# Side-chain swaps in a minibinder for the DNA polymerase III chi subunit

A tryptophan on a helix marks the binding site on the target, the chi subunit of DNA polymerase III from Aquisalimonas. Acidic residues share that helix, and a phenylalanine sits in a neighboring loop. No binding was measured: all structures and effects described here come from a structure prediction model.

Target sequence: MVQVDFHILDSDDARARLVYACRLTDKARERGHRVFLRVDDDGTAQTLDELLWTFRDRSFIPHAIDGPGAPDEPVLIGTGDAPSHGTGDLLVNLAGKPVAEPKAFQRIVEIGDNDPDVRRSARQRFRWYRDQGIEPEHRKVGQT

Starting binder, 82 residues: MKVYVIDRISKEEREEVARIVKEKAKKLPVEIAEAIVRLKGDKLEIKLASVKGERAQAEFDANGESIVEAVRNVSFSGFKFQ

In silico complex, binder last:
């Protein structure tokens, strides 16, 4: 059974959600997990590409933007429902749509915050998972 | 030693970058476990991690050259590990 967790940031800053995703990714990599960072568009993918390089002093996260010819790095950033090659242990969802095939992953982290549109989207995705027979958990994330 | 190249380059170029990085890393006073290489614009960026978890990074001008040539032309002597 795939684990779906909603992490709700005490912020309305879109960049804070991206930095939080980088912290989750860093922790997952310390544990040897492969990560798929799912975003809505190429612009956000490029922002995450740079953030993973810089978000903390001495960050060391091998990664690539997913797509044709992408290397098989342990962290992939993409707009699809799944990485185009390899497998992911963790999906971190920064996109508006739910994960169509949740069972492809061991864990899914859905990120939301206090922005009204982001909060509405997160609530819609929470309901979608329940309608699929998945019981998501949620938590508030402080000091992000 | 594992060498990651973020850029989308051919398999042959990736293997050559890895070979050069491994060759230069052997000359360092610490044993290197992993490297990440990125050419962004005209900046060649390299991160190194030692087997003990120490980390270093540096940035070099690529001078309009390919990633393979840029890596070949730089010196690893200036990396500072923490």
């Amino acid at each position: 059974m795939v684990q779906v967790d909603f992490h709700i940031l005490d912020s309305d800053d879109a960049r804070a959600r991206l930095v939080y995703a980088c912290r989750l990714t860093d922790k997952a990599r310390e544990r040897g997990h492969r990560v798929f960072l799912r975003v809505d568009d190429d612009g956000t993918a490029q922002t995450l590409d740079e953030l993973l390089w810089t978000f903390r002093d001495r960050s060391f996260i091998p990664h690539a933007i997913d797509g044709p010819g992408a290397p098989d790095e342990p962290v992939l950033i993409g707009t699809g429902d799944a990485p185009s090659h390899g497998t992911g242990d963790l999906l971190v969802n920064l996109a508006g749509k739910p994960v169509a095939e949740p069972k492809a992953f061991q864990r899914i982290v859905e990120i939301g915050d206090n922005d009204p549109d982001v909060r509405r989207s997160a609530r819609q995705r929470f309901r979608w998972y329940r309608d699929q027979g998945i019981e998501p958990e949620h938590r508030k994330v402080g000091q992000t | 030693m594992k060498v990651y190249v973020i850029d989308r380059i051919s398999k042959e170029e990736r293997e050559e970058v890895a070979r050069i990085v491994k060759e230069k890393a052997k000359k360092l006073p610490v044993e290197i476990a992993e490297a990440i290489v990125r050419l962004k614009g005209d900046k060649l960026e390299i991160k190194l991690a030692s087997v003990k978890g120490e980390r270093a990074q540096a940035e070099f001008d690529a001078n309009g050259e390919s990633i393979v040539e840029a890596v070949r032309n730089v010196s690893f002597s200036g990396f500072k590990f923490q």

The binder lays strand and loop side chains against target W53 and F60 and the stretch from P62 to P74. Each variant is built on the running best, initially the starting design, and compared with it. All swaps are in the binder.

Variant 1. R38M+R55K+Q82W replaces strand residue R38, which pairs with target E50 and rests on W53; strand residue R55, which contacts target R58 and F60; and terminal Q82, which hydrogen-bonds to target R58. Our calculations indicate that these swaps strongly disfavor complex formation. No reliable binding arrangement emerges. Removing the charge at 38 may contribute, but the effects cannot be separated.

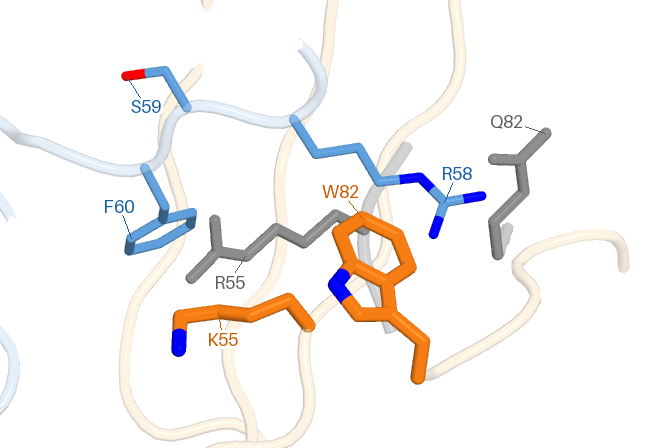
R55K and Q82W near target R58, S59 and F60, with old side chains gray, new ones orange and target residues blue. Throughout, dashed lines are the polar contacts of just the one model drawn; the description keeps to bonds found in a majority of the models.

Variant 2. A35I+A56L enlarges two strand alanines that only graze target F60 and R58, respectively. The binder with these swaps is predicted to underperform the running best. Neither larger side chain gains real contact, and binder I36 loses its packing on target I61. The added bulk may disturb the strands.

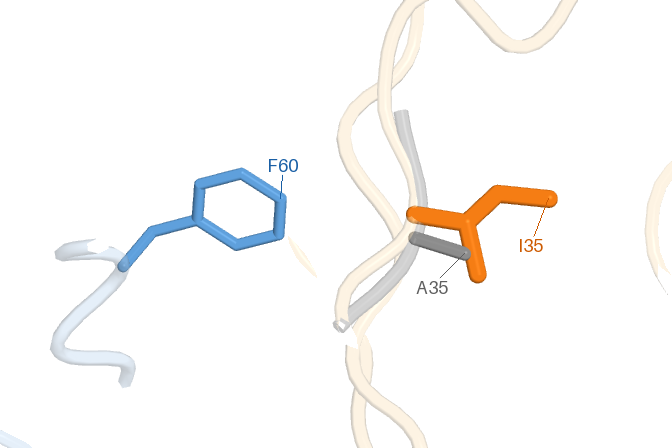
A35I beside target F60.

Variant 3. A49W puts a large aromatic group on the third strand, where alanine lies against target F60. The variant is computed to bind much less strongly than the running best. The tryptophan still touches F60, so the contacts do not explain the loss. A broad, rigid ring may be hard to accommodate here.

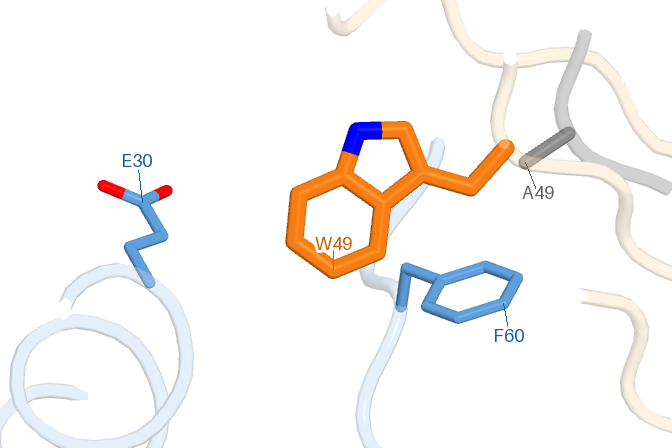
A49W with target E30 and F60.

Variant 4. R8N+I9L+E45R changes loop residue R8, which hydrogen-bonds to the target backbone at I65, D66 and P68; I9, which has no lasting contact; and strand residue E45, which rests on target W53. The swaps are expected to leave the complex about as strong as before, and are not kept. Binder N8 merely brushes target G69, while binder R45 forms a salt bridge with target E50 and binder R38 shifts to target D49. A gain at the helix may offset a loss at the loop.

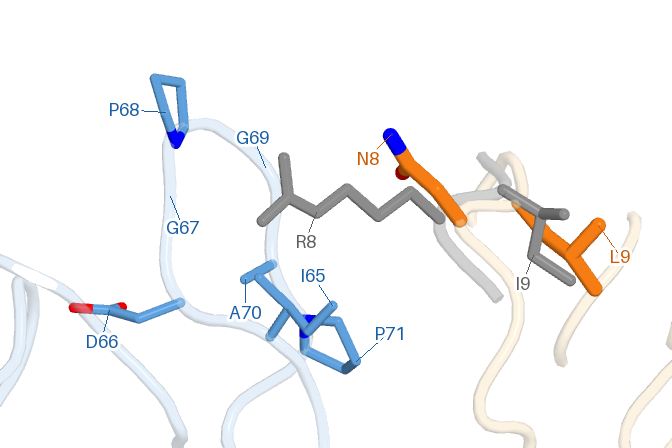
R8N and I9L beside the target stretch from I65 to P71.

Variant 5. Q82W alone replaces the terminal glutamine that packs against and hydrogen-bonds to target R58. With the running best as the baseline, it lowers predicted affinity. The packing persists without the hydrogen bond, suggesting that an aromatic ring is a poor substitute for the polar side chain. The drop is smaller than in variant 1, so the other swaps there probably added to that loss.

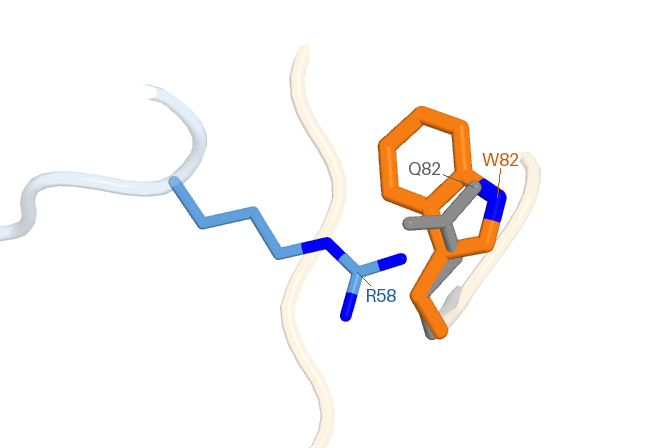
Q82W beside target R58.

Variant 6. K40N+K47N shortens two strand lysines. Binder K40 pairs with target E50, while binder K47 lies on target W53 and F60 and hydrogen-bonds to S59 and the W53 backbone. In simulations, the variant is predicted to bind far less favorably than the running best. The model cannot place it with confidence. Asparagine probably lacks the reach and charge needed at one or both positions.

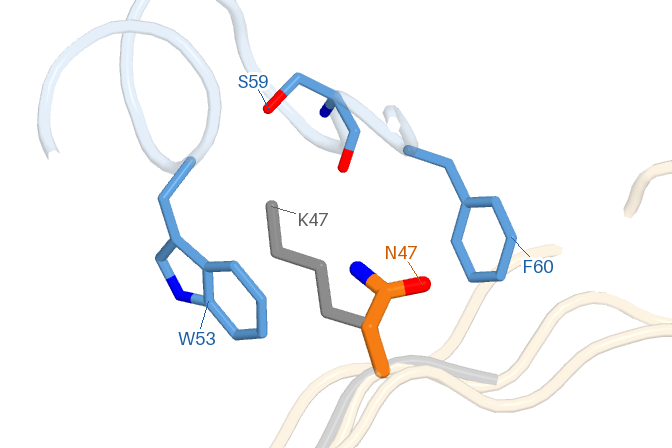
K47N, laid onto the earlier design's pose, with target W53, S59 and F60.

Variant 7. R14K+E45K+K47V alters helix residue R14, which touches target P71; E45, on target W53; and K47, which links target W53, S59 and F60. Our calculations indicate that the combination strongly disfavors complex formation. Binder V47 retains only F60 packing, K45 stays on target W53 without a salt bridge, and K14 skims target E73. Losing the K47 hydrogen bonds is a plausible cause, though it is not isolated.

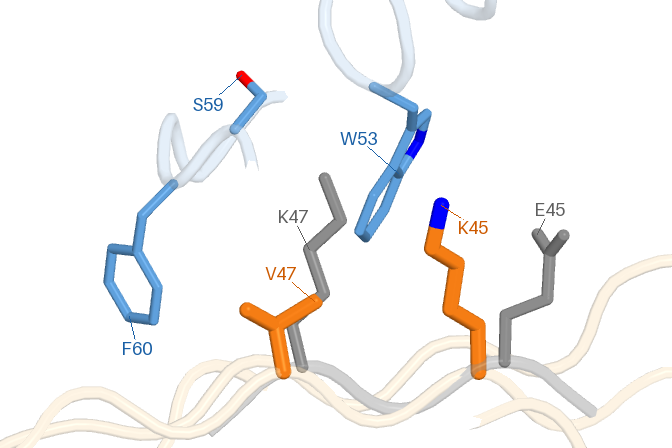
K47V and E45K with target W53, S59 and F60.

Variant 8. Y4L+R55Q replaces the first-strand tyrosine, which lies on target P62, E73 and P74, and the arginine that hydrogen-bonds to the target R58 backbone. This binder is predicted to fall far short of the running best. It adopts no dependable position on the target. Leucine may fit the prolines less well than a flat ring, but R55Q could also be responsible.

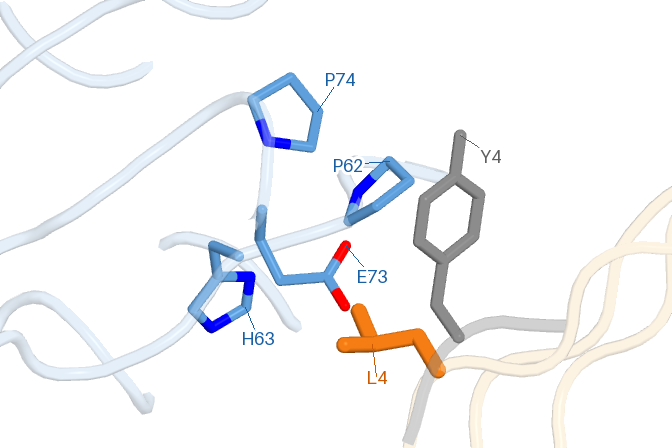
Y4L with target P62, H63, E73 and P74.

Variant 9. Y4E+K40E introduces acids in place of the tyrosine next to target E73 and the lysine paired with target E50. Computed binding is much weaker than for the running best. No well-defined complex is obtained. Both swaps put negative charge near a target carboxylate, making repulsion a likely explanation.

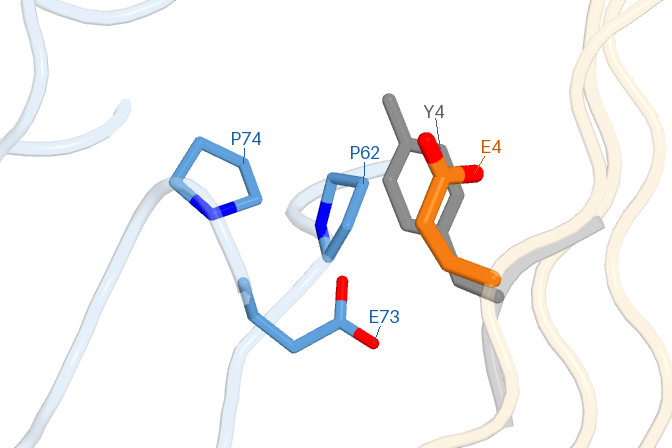
Y4E with target P62, E73 and P74.

Variant 10. E45R+R55V changes the glutamate on target W53 and the arginine that packs on target R58 and F60 and bonds to the R58 backbone. The pair is expected to strengthen the complex, and becomes the running best. Binder R45 bridges to target E50 and binder R38 moves to target D49, as in variant 4. Binder V55 keeps the packing without the hydrogen bond, and binder Q57 bonds to the backbone of target D57. Better charge matching is a likely reason, since an acid is removed near E50 and a base near R58.

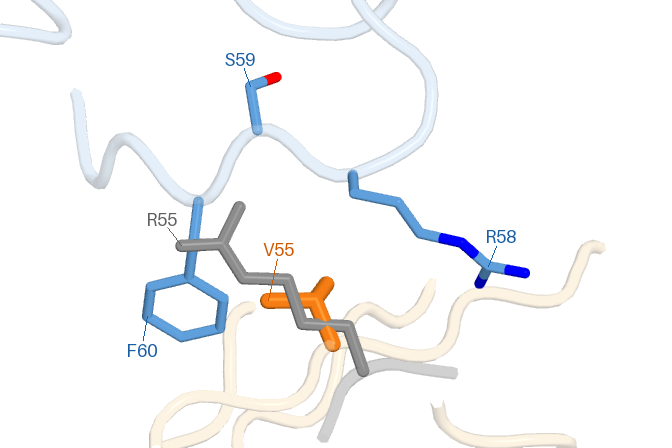
R55V with target R58, S59 and F60.

Variant 11. I36Y replaces a second-strand isoleucine nestled among target W53, F60, I61 and P62. Relative to the running best, it sharply lowers predicted affinity. The tyrosine reaches target H63 but leaves I61, while binder R38 loses target W53 and binder V55 loses target F60. The larger ring appears to crowd the center of the interface and displace other contacts.

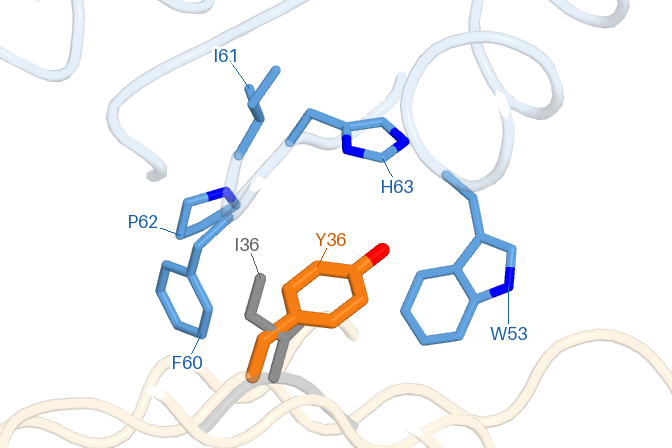
I36Y among target W53, F60, I61, P62 and H63.

Variant 12. I46V+A49K+N63G changes strand residue I46, at the fringe of target W53; A49, on target F60; and loop residue N63, which has no persistent target contact. This variant is predicted to bind more favorably, and it becomes the running best. Binder K49 packs on F60, perhaps because a flexible chain fits where tryptophan did not. Binder Y4 gains F60 and binder R38 bonds to target H63, although some packing elsewhere is lost. No single swap can be credited.

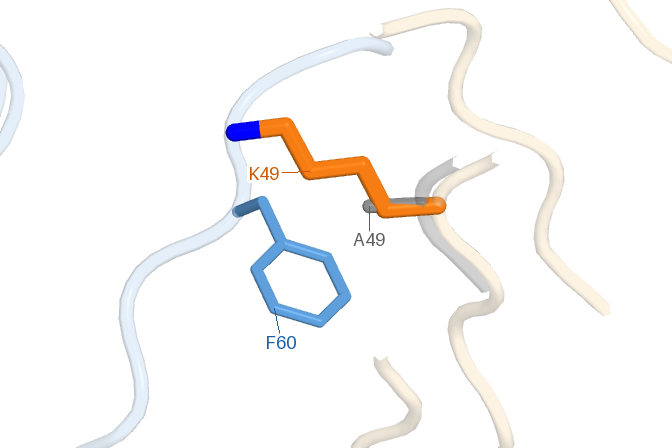
A49K beside target F60.

Variant 13. K47L+L48E replaces the lysine bonded to target W53 and S59 and its strand neighbor, which hardly reaches target F60. Our calculations indicate that the swaps strongly disfavor complex formation. Binder L47 still packs on both aromatic residues but loses the hydrogen bonds, suggesting that hydrophobic contact alone is insufficient. Binder E48 adds no contact and may separately destabilize the strand.

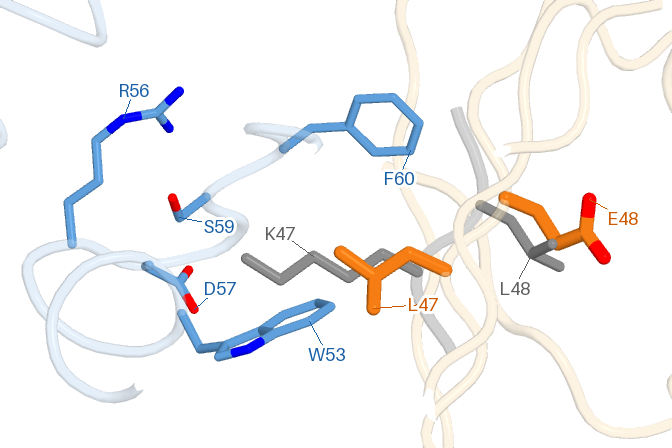
K47L and L48E with target W53, R56, D57, S59 and F60.

Variant 14. Y4F+K40R+Q82F alters Y4, now on target F60, P62 and P74; K40, paired with target E50; and Q82, now only lightly touching target R58. The resulting binder is predicted to underperform the running best. Binder F4 exchanges F60 for E73, R40 keeps the salt bridge, and F82 packs on R58 with a backbone hydrogen bond. These contacts offer no clear explanation, although an aromatic residue at 82 was also unfavorable in variant 5.

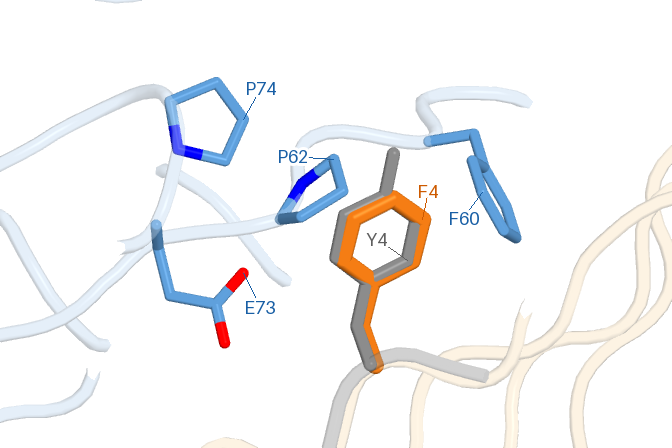
Y4F with target F60, P62, E73 and P74.

Variant 15. R8Q+R38Y removes two arginines: R8 bonds to the target backbone at I65 and P68, and R38 engages target D49, W53 and H63. The variant is modelled as binding much less strongly than the running best. Binder Q8 still packs on target G69 and A70, and Y38 on target W53, but the hydrogen bonds and salt bridge disappear. Their loss probably matters, in unknown proportions.

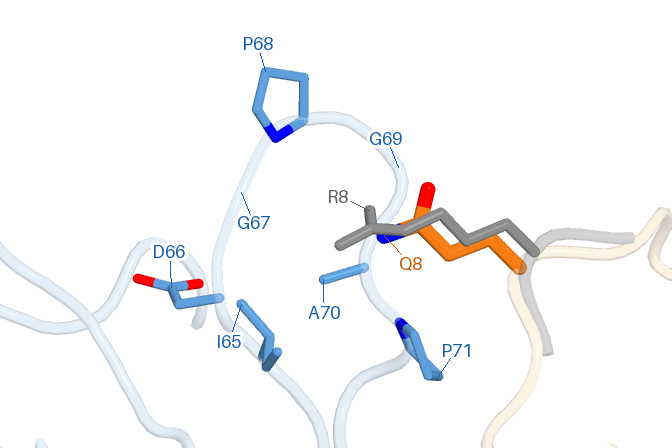
R8Q beside the target stretch from I65 to P71.

Variant 16. Y4H places a smaller, polar ring where tyrosine contacts target F60, P62 and P74. The swap is expected to strengthen the complex, and is carried forward. Binder H4 keeps P62 and both packs against and hydrogen-bonds to target E73. This new bond plausibly outweighs the lost packing and the lost bond between binder R38 and target H63. Leucine, glutamate and phenylalanine are poorly equipped to donate such a bond.

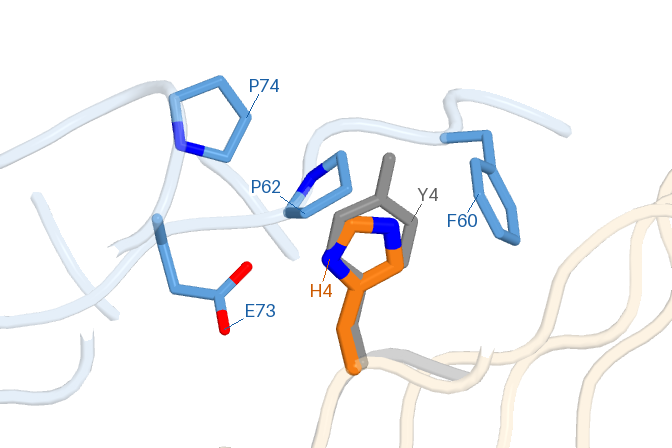
Y4H with target F60, P62, E73 and P74.

Variant 17. R8F+K49I+V55Q replaces the arginine bonded to the target I65 and P68 backbone, the lysine on target F60, and the valine on target R58 and F60. Against the running best, predicted affinity falls steeply. The binder's placement becomes uncertain. Phenylalanine cannot supply the arginine's hydrogen bonds, but variant 4 tolerated their loss, so the swaps near F60 may also matter.

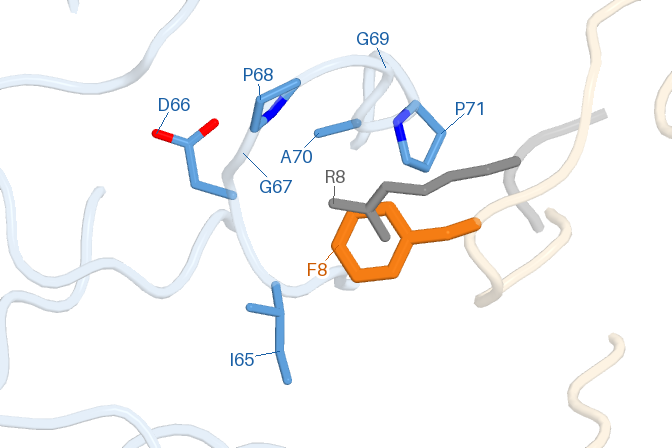
R8F beside the target stretch from I65 to P71.

Variant 18. L48I exchanges a third-strand leucine, only marginally in contact with target F60, for its isomer. In simulations, the variant is predicted to bind about as favorably as the running best, which is retained. Isoleucine remains peripheral, and binder R8 gains a bond to the target G67 backbone without evident benefit. The position appears to tolerate a similar hydrophobic residue.

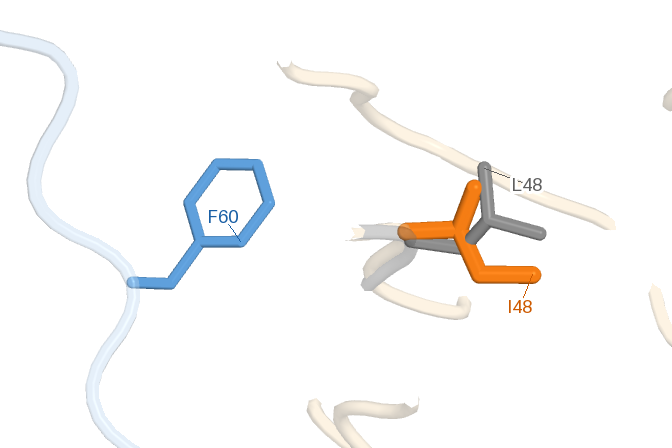
L48I near target F60.

Variant 19. D7N+V46I+Q57S changes loop residue D7, which grazes target P71, and strand residues V46 and Q57, which graze target W53. Our calculations indicate that the swaps disfavor complex formation. None of the new residues holds a stable target contact. Such faint contacts explain little, and an indirect effect on the binder's shape is possible.

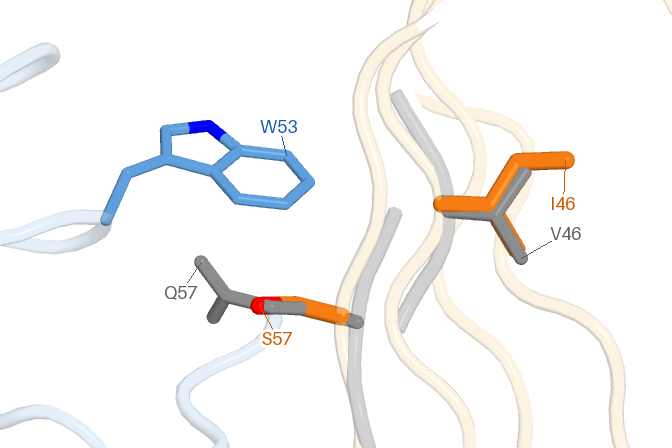
Q57S and V46I near target W53.

The best design overall is variant 16, which carries Y4H+E45R+I46V+A49K+R55V+N63G. It is predicted to bind far better than the starting design, with a confidently modelled interface.

Final binder: MKVHVIDRISKEEREEVARIVKEKAKKLPVEIAEAIVRLKGDKLRVKLKSVKGEVAQAEFDAGGESIVEAVRNVSFSGFKFQ

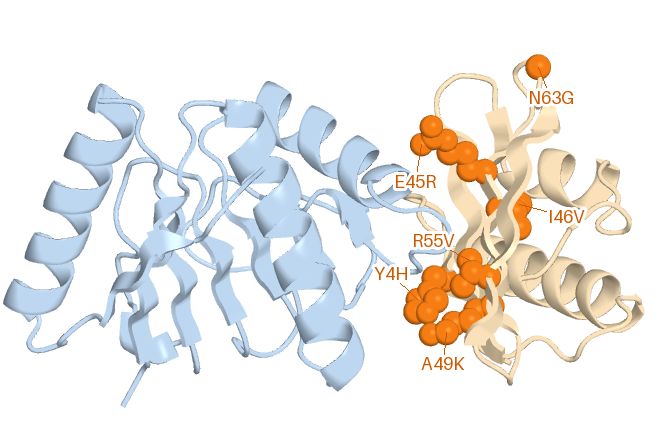
The whole final complex, with the target pale blue, the binder pale orange and side chains that differ from the start as orange spheres.

The predictions favor a binder that covers target W53 and F60 and surrounds them with polar contacts. At the center, they favor a compact hydrophobic residue at binder position 36 and a lysine at 47, whose chain lies on both rings while its amine bonds to target S59 and the W53 backbone. Basic residues at binder positions 38, 40 and 45 complement target D49 and E50. Around target F60, the favored design has a flexible lysine at 49 and a small valine at 55, with glutamine at 82 against target R58. Along the following stretch, histidine at binder position 4 bonds to target E73, and arginine at 8 reaches the backbone of the target loop.

The predictions disfavor tyrosine at binder position 36 and tryptophan at 49 or 82, each tested alone. Evidence from combined swaps also argues against acids facing target E50 or E73, removal of the charge at 38 or 47, and extra bulk at 35 and 56.